Q: The target is an archaeal MazF family transcriptional regulator: MKGKIVLIPFPFTDLKTVKKRPALVILEREHDVTVAFISSKIPDHLDKYTVVINKEHLEFKLTGLKVDSTIYLDKLSTVKKDLISGEIGEIGSLLRMQINERLKKIFLL

The starting nanobody, numbered sequentially rather than by an antibody scheme, is: QVQLVETGGGLVQPGGSLKLSCAASGSISRVLLVGWYRQAPGKQRELVATMDYEDITFSEDSVKGRFTISRDNAKNTVYLQMNSLKPEDTAVYYCNANVYIRRSASYWGQGTQVTVSS

Backbone model:
């Protein structure tokens, strides 16, 4: 599942409803996955913690995203696999290189 | 609105070197990705190398180790250093910038010819 873009519940907007949001699978274990948050907001300041995927990106269609989006590599969650309601796409080789290099920089101790 | 102009193409012998330049007219302060593409006669345009806003580079396997993308933000210029050139590198080389200035946009240059022949 690593590199897949999945839909997971996002409970932070309304206690009465749960919205499904896209997330990037970074790590997979037997019963859970660790995902990076994806938002439709484009940051005002670009830095190493974000990867922007706009509609002009070569791999945009492969991701299954519908609007310009940002992957937040510093906003991670571990969730049970049974909370995954669907897979919408994946990152390609260009995004994998970009993201892997960012992860190296972000998690260097 | 951004215009991109490539220079530095030409005729070179196998094993030679060229440095391509892509000058931008206009603001590229929020460049998401800059890159070089090439198109040989009768073939589809293919990616050669890219650089993102954190200077992370990507190169196609056929040019890895021989071509280096770089940029000079003070001059609004992107470069492609091409070493150990081979006849299969013969193509028109295009500069591309994928930017976010209030909205997403993609800009292409007109291209510069590179010919590697004895």

A: All structures and binding effects discussed here are computed predictions, not experimental measurements.

Q: Does changing the binder's Tyr53 to Val, Phe58 to Tyr and Ile101 to Gly strengthen or weaken the complex?

A: It is predicted to strengthen it, so this design becomes the baseline. In CDR2, Val53 still touches target Leu46 but gives up the tyrosine's packing against Asp47 and Arg102 and its hydrogen bonds to Thr50. Tyr58 covers target Ser93, Leu94 and Met97 as phenylalanine does. Binder position 101 has no stable contact either way, but neighbouring Tyr100 gains target Leu46 and a hydrogen bond to the Asp44 backbone. Glycine may let CDR3 settle closer, though no substitution can be credited alone.

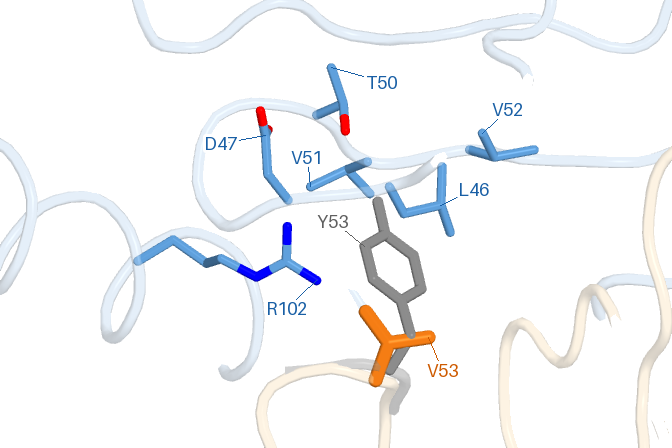
Tyr53 to Val, with the old side chain gray, the new one orange and target residues, including Leu46, Asp47 and Thr50, blue. Here and below, any dashes link polar atoms that lie close in one sampled model; the discussion ignores those that don't recur across predictions.

Q: What's the likely effect of Leu33 to Tyr with Tyr58 to Leu?

A: Likely a large loss in predicted binding, so the baseline stays. Tyr33 in CDR1 leans on target His57, but Leu58 keeps only target Met97, losing Ser93 and Leu94. A flat ring may cover that helix better than a branched side chain.

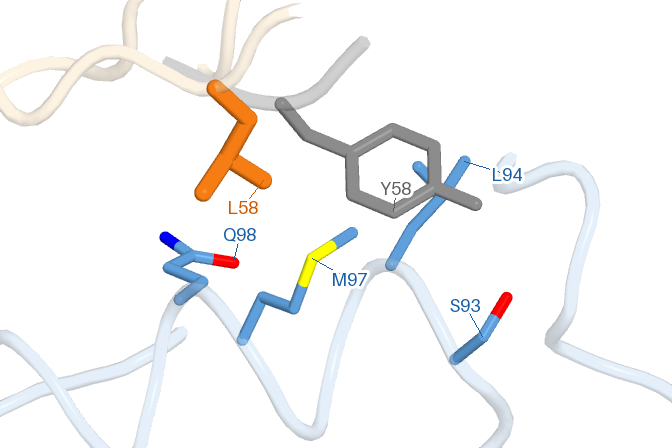
Tyr58 to Leu beside target Ser93, Leu94, Met97 and Gln98.

Q: Would you expect Val53 to Tyr, Tyr100 to Leu and Ala105 to Lys to help the binder engage?

A: No, predicted engagement is about the same, and the baseline is kept. Tyr53 recovers its hydrogen bonds to target Thr50, while Leu100 holds target Ile42 but loses Leu46, Val52 and the Asp44 backbone. Lys105, like alanine, only grazes target Glu56. A gain in CDR2 may offset a loss in CDR3.

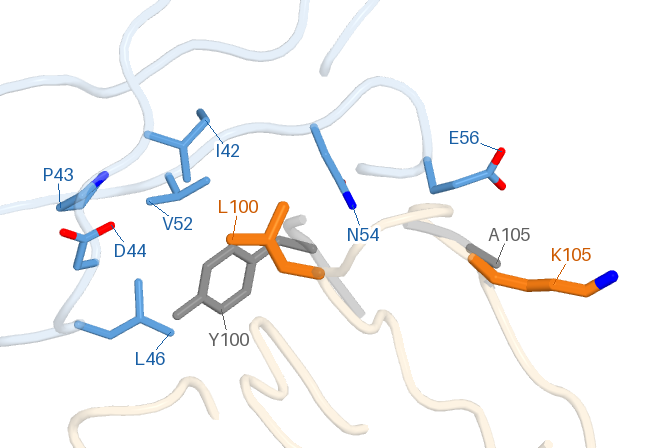
Tyr100 to Leu and Ala105 to Lys near target Ile42, Leu46 and Glu56.

Q: Do Thr50 to Tyr and Asp52 to Glu strengthen or weaken the complex?

A: They weaken it sharply in the prediction and are dropped. The baseline's Asp52 hydrogen-bonds to target Gln98 and forms a salt bridge with Arg102, while binder Thr50 just brushes target Leu94. The variant cannot be placed reliably, so crowding by the larger side chains is only a guess.

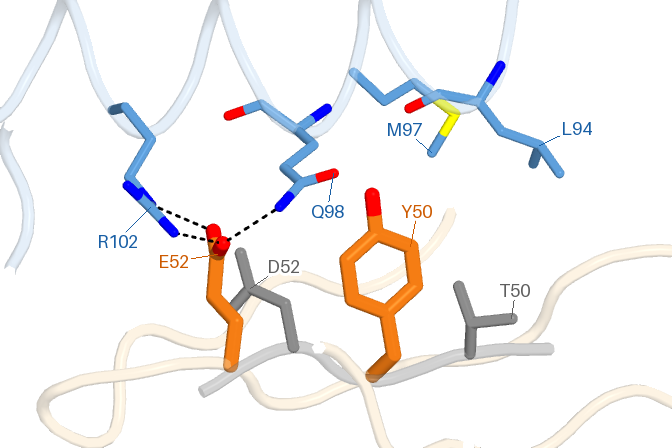
Asp52 to Glu and Thr50 to Tyr with target Leu94, Gln98 and Arg102.

Q: What's the likely effect of Asp52 to Asn with Thr57 to Ser?

A: Likely a steep loss in modelled binding, and neither is kept. No dependable arrangement emerges, but asparagine lacks the charge that pairs with target Arg102. That seems a likelier cause than trimming Thr57, which hardly reaches target Met97.

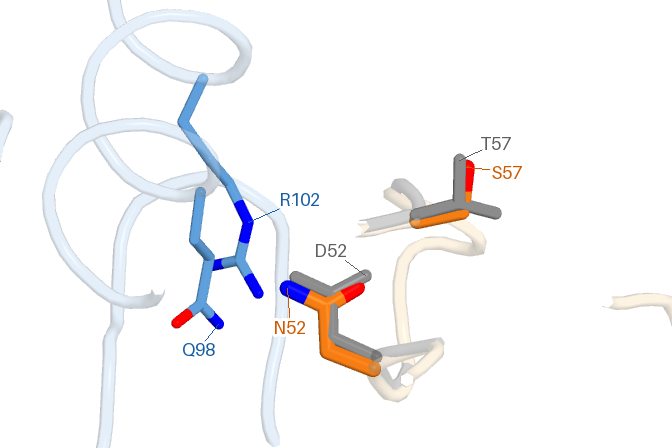
Asp52 to Asn and Thr57 to Ser, overlaid on the baseline pose, with target Gln98 and Arg102.

Q: Would you expect Arg30 to Glu, Tyr58 to Asn and Tyr100 to Trp to help?

A: No, they should greatly hinder engagement, so the baseline stands. Arg30 forms a salt bridge with target Asp44, which glutamate would tend to repel. Asn58 removes a packing ring, and Trp100 needs more room near target Ile42. With the variant's position uncertain, any of these could be responsible.

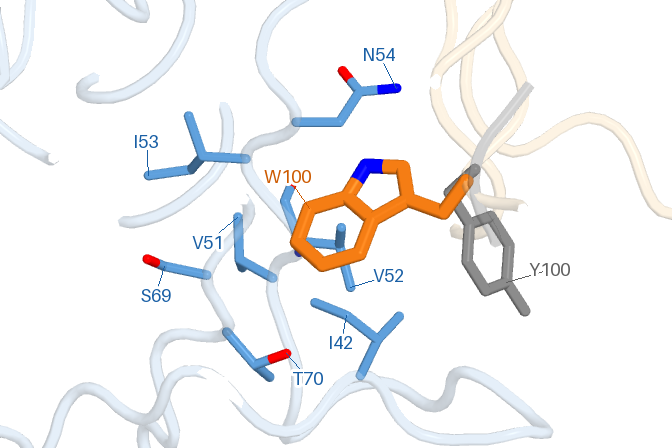
Tyr100 to Trp, overlaid on the baseline pose, near target Ile42, Val52 and Asn54.

Q: Does pairing Leu32 to Met with Leu33 to His strengthen or weaken the complex?

A: It is predicted to weaken it greatly, and the pair is set aside. Leu32 rests against target Val52, while Leu33 skims target His57 and Leu94. The variant has no trustworthy placement, and these light contacts do not explain so large a loss.

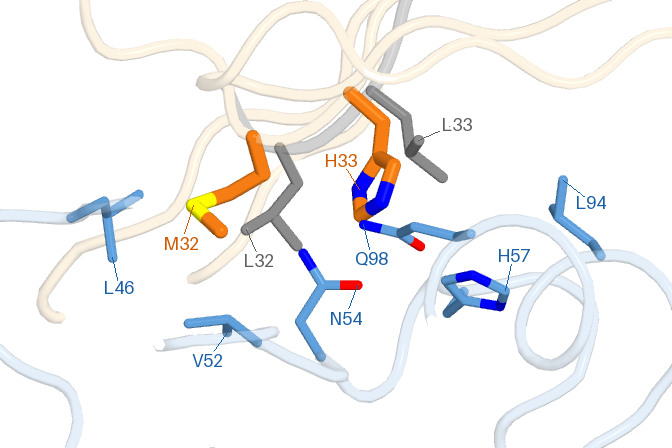
Leu32 to Met and Leu33 to His among target Val52, His57 and Leu94.

Q: What's the likely effect of Leu32 to Asp with Asn98 to Asp?

A: Likely a major loss in computed binding, leaving the baseline unchanged. Asn98 normally hydrogen-bonds to target Asn54. The new geometry is unresolved, but adding negative charges near the target's nonpolar Val52 and acidic Glu56 is plausibly costly.

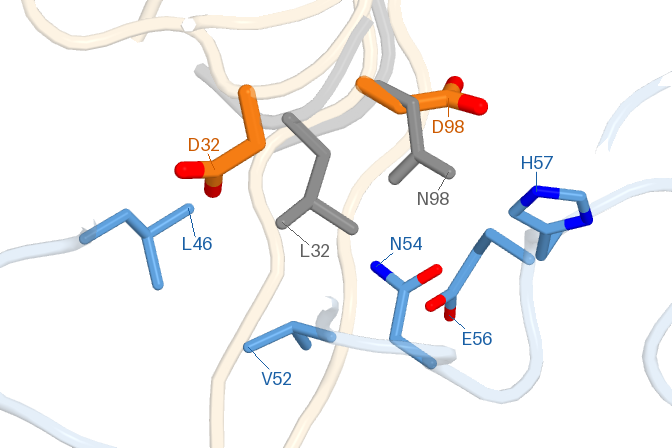
Leu32 to Asp and Asn98 to Asp, overlaid on the baseline pose, with target Val52, Asn54 and Glu56.

Q: Should Asp52 to Ser, Tyr100 to Val and Ser106 to Lys help the binder engage?

A: No, they are expected to hinder it severely, and none carries forward. Serine cannot keep the salt bridge to target Arg102, valine lacks the reach of Tyr100, and lysine adds bulk where Ser106 meets target Glu56. These are inferences from the baseline, since the variant finds no convincing fit.

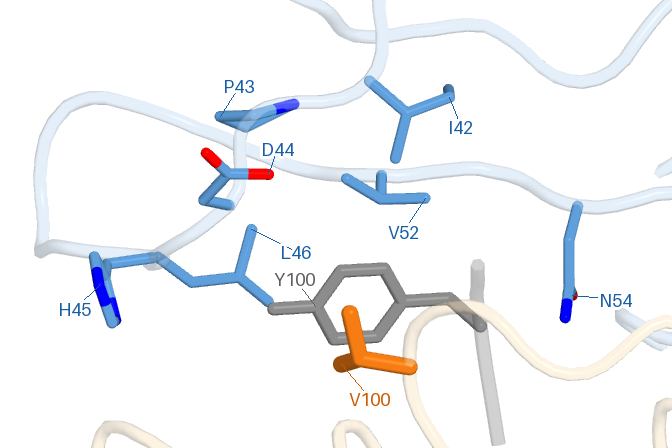
Tyr100 to Val, overlaid on the baseline pose, beside target Ile42, Leu46 and Val52.

Q: Do Ile56 to Asn and Tyr58 to Ile strengthen or weaken the complex?

A: They weaken the modelled complex substantially and are discarded. Asn56 trades packing against target Glu101 and Arg102 for a hydrogen bond to Lys105. Ile58 touches target Met97 and Gln98 but leaves Ser93 and Leu94. Binder Asp52 also loses target Gln98, suggesting that CDR2 sits less well along this helix.

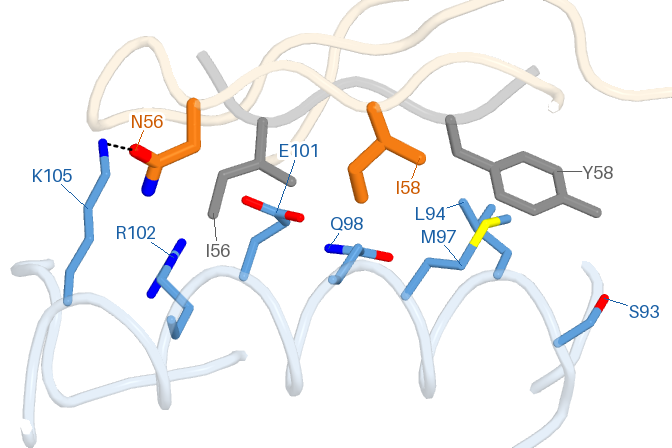
Tyr58 to Ile and Ile56 to Asn along target Leu94, Met97, Glu101 and Lys105.

Q: What's the likely effect of Tyr100 to Asn with Ser106 to Ala?

A: A large loss in binding is predicted, so the baseline holds. Small, polar asparagine probably cannot replace a ring spanning target Ile42, Leu46 and Val52. However, Ala106 also removes a hydroxyl near target Glu56, and there is no reliable structure to consult.

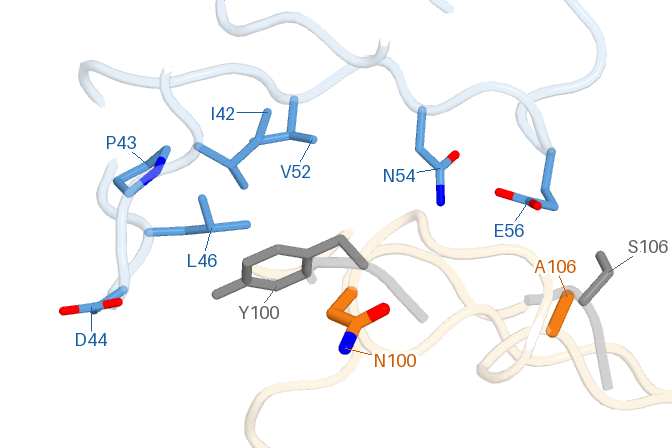
Tyr100 to Asn and Ser106 to Ala, overlaid on the baseline pose, with target Ile42, Leu46 and Glu56.

Q: Would you expect Leu33 to Val and Ile56 to Val to help?

A: No, they should hinder engagement markedly, and both are left behind. Val33 has no lasting contact, and Val56 keeps target Glu101 but loses Arg102. Binder Leu47 and Glu54 gain contacts with target Leu94 and Lys105, respectively, but these apparently fail to make up for the shorter side chains.

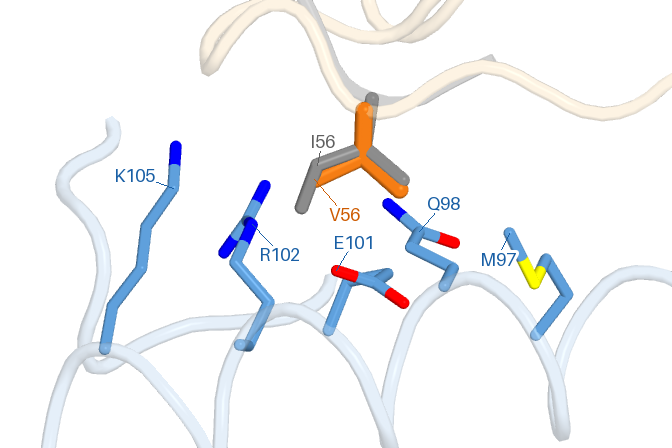
Ile56 to Val near target Met97, Glu101 and Arg102.

Q: Do Leu32 to Ile and Tyr100 to Phe strengthen or weaken the complex?

A: Neither, by the prediction, so the baseline remains. Ile32 keeps target Val52 and adds Asn54. Phe100 loses the hydrogen bond to the target's Asp44 backbone yet still covers Ile42, Leu46 and Val52. This step suggests that the ring matters more than its hydroxyl.

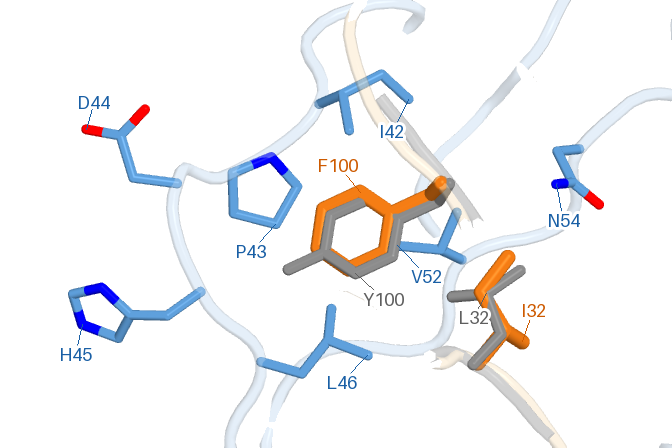
Tyr100 to Phe and Leu32 to Ile with target Ile42, Leu46, Val52 and Asn54.

Q: What's the likely effect of Arg30 to Lys, Leu32 to Val and Asn98 to Ala?

A: Likely a heavy loss in predicted binding, and the set is not adopted. Lys30 keeps its charge but has less reach toward target Asp44, Val32 offers target Val52 less surface, and alanine's side chain cannot hydrogen-bond to target Asn54. Small losses may add up, though the variant's placement is too uncertain to tell.

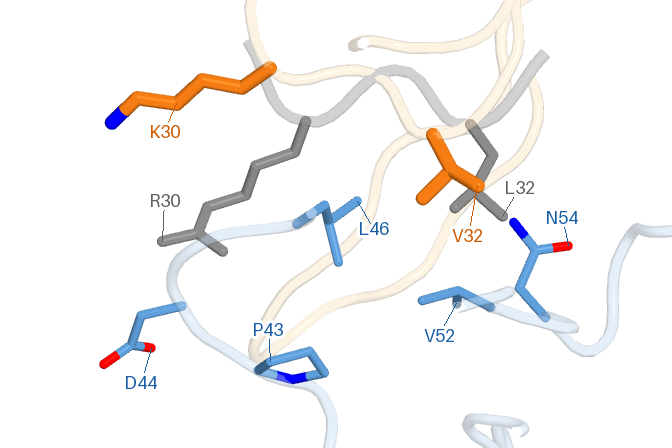
Leu32 to Val and Arg30 to Lys near target Asp44, Val52 and Asn54.

Q: Would you expect Leu32 to Gln, Leu33 to Asn and Val53 to Leu to help?

A: No, they should strongly hinder engagement, so the baseline is retained. Adjacent CDR1 leucines turn polar near target Val52 and Leu94, while position 53 grows beside target Leu46. Lost hydrophobic contact is a possible cause, but no clear binding mode emerges and no single substitution can be blamed.

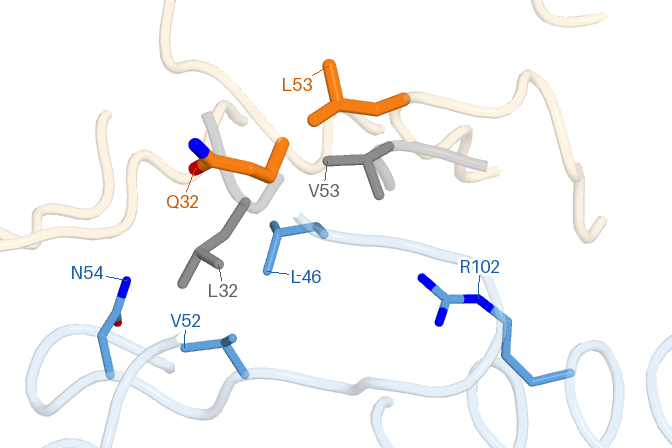
Leu32 to Gln and Val53 to Leu with target Leu46, Val52 and Asn54.

Q: Do Leu33 to Met and Val53 to Trp strengthen or weaken the complex?

A: They strengthen it in the prediction, and both enter the baseline. Met33 settles against target Leu94, which leucine scarcely reaches. Trp53 keeps target Leu46 and adds Asp47. Binder Glu54 gains a salt bridge to target Arg102, although binder Asp52 loses target Gln98. Both substitutions plausibly fill spare space, but their contributions cannot be separated.

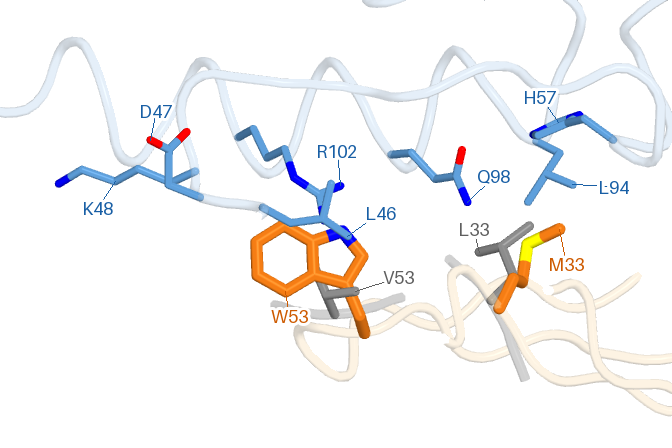
Val53 to Trp and Leu33 to Met beside target Leu46, Asp47 and Leu94.

Q: What's the likely effect of Leu32 to Gln with Trp53 to Tyr?

A: Likely a gain in modelled binding, making this the new baseline. Gln32 still lies against target Val52 and adds hydrogen bonds to its backbone and to Asn54. Tyr53 keeps tryptophan's packing partners and hydrogen-bonds to target Thr50, Arg102 and the Asp47 backbone. Binder Asp52 also regains target Gln98. The earlier loss involving Gln32 may therefore reflect its companions, Asn33 and Leu53.

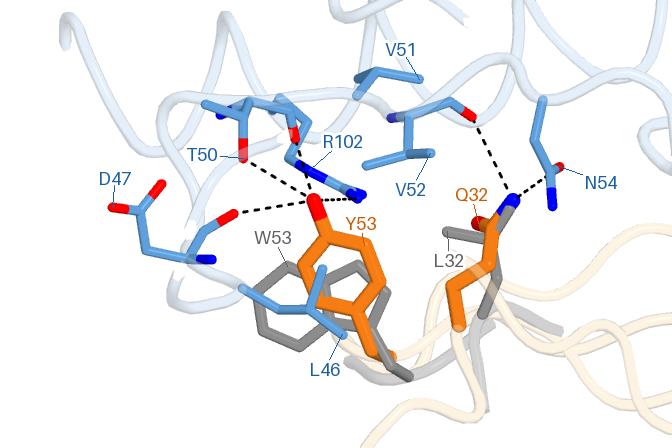
Trp53 to Tyr and Leu32 to Gln among target Asp47, Thr50, Val52, Asn54 and Arg102.

Q: Which design is best overall?

A: This latest baseline, which is predicted to bind far better than the start. It carries Leu32 to Gln, Leu33 to Met, Phe58 to Tyr and Ile101 to Gly, with the original Tyr53 restored: QVQLVETGGGLVQPGGSLKLSCAASGSISRVQMVGWYRQAPGKQRELVATMDYEDITYSEDSVKGRFTISRDNAKNTVYLQMNSLKPEDTAVYYCNANVYGRRSASYWGQGTQVTVSS

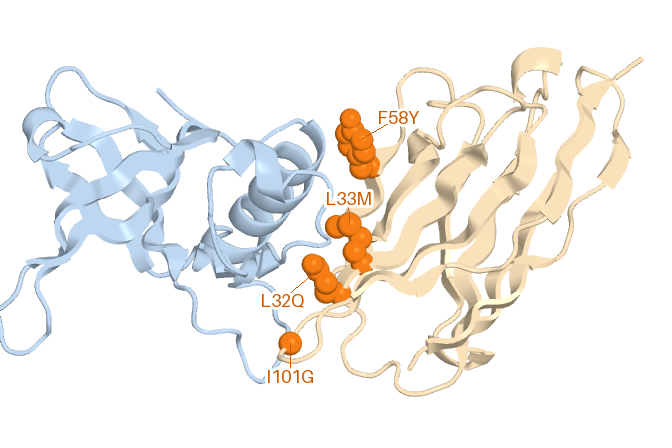
The whole final complex, with the target pale blue, the binder pale orange and side chains that differ from the start as orange spheres.

Q: What does this target want from a binder?

A: Along the target helix from Ser93 to Lys105, the predictions favor an aromatic ring at binder position 58, a long, flexible methionine at 33 and isoleucine at 56. They also favor a short acid at 52, pairing with target Gln98 and Arg102, while binder Glu54 pairs with target Lys105.

Around target Ile42, Leu46 and Val52, they favor tyrosine or phenylalanine at binder position 100, perhaps helped by glycine next door. Binder Tyr53 and Gln32 combine packing with hydrogen bonds to the target's strand backbone, although 53 also accepts valine or tryptophan. Binder Asn98 supplies an amide for target Asn54, and framework Tyr37 and Leu47 cover target Leu58.

The predictions argue against replacing binder Asp52, removing the ring at 58, shortening Ile56, putting small residues at 100, or placing acids near target Asp44 and Glu56. Because every step combines substitutions, each of these preferences remains an inference.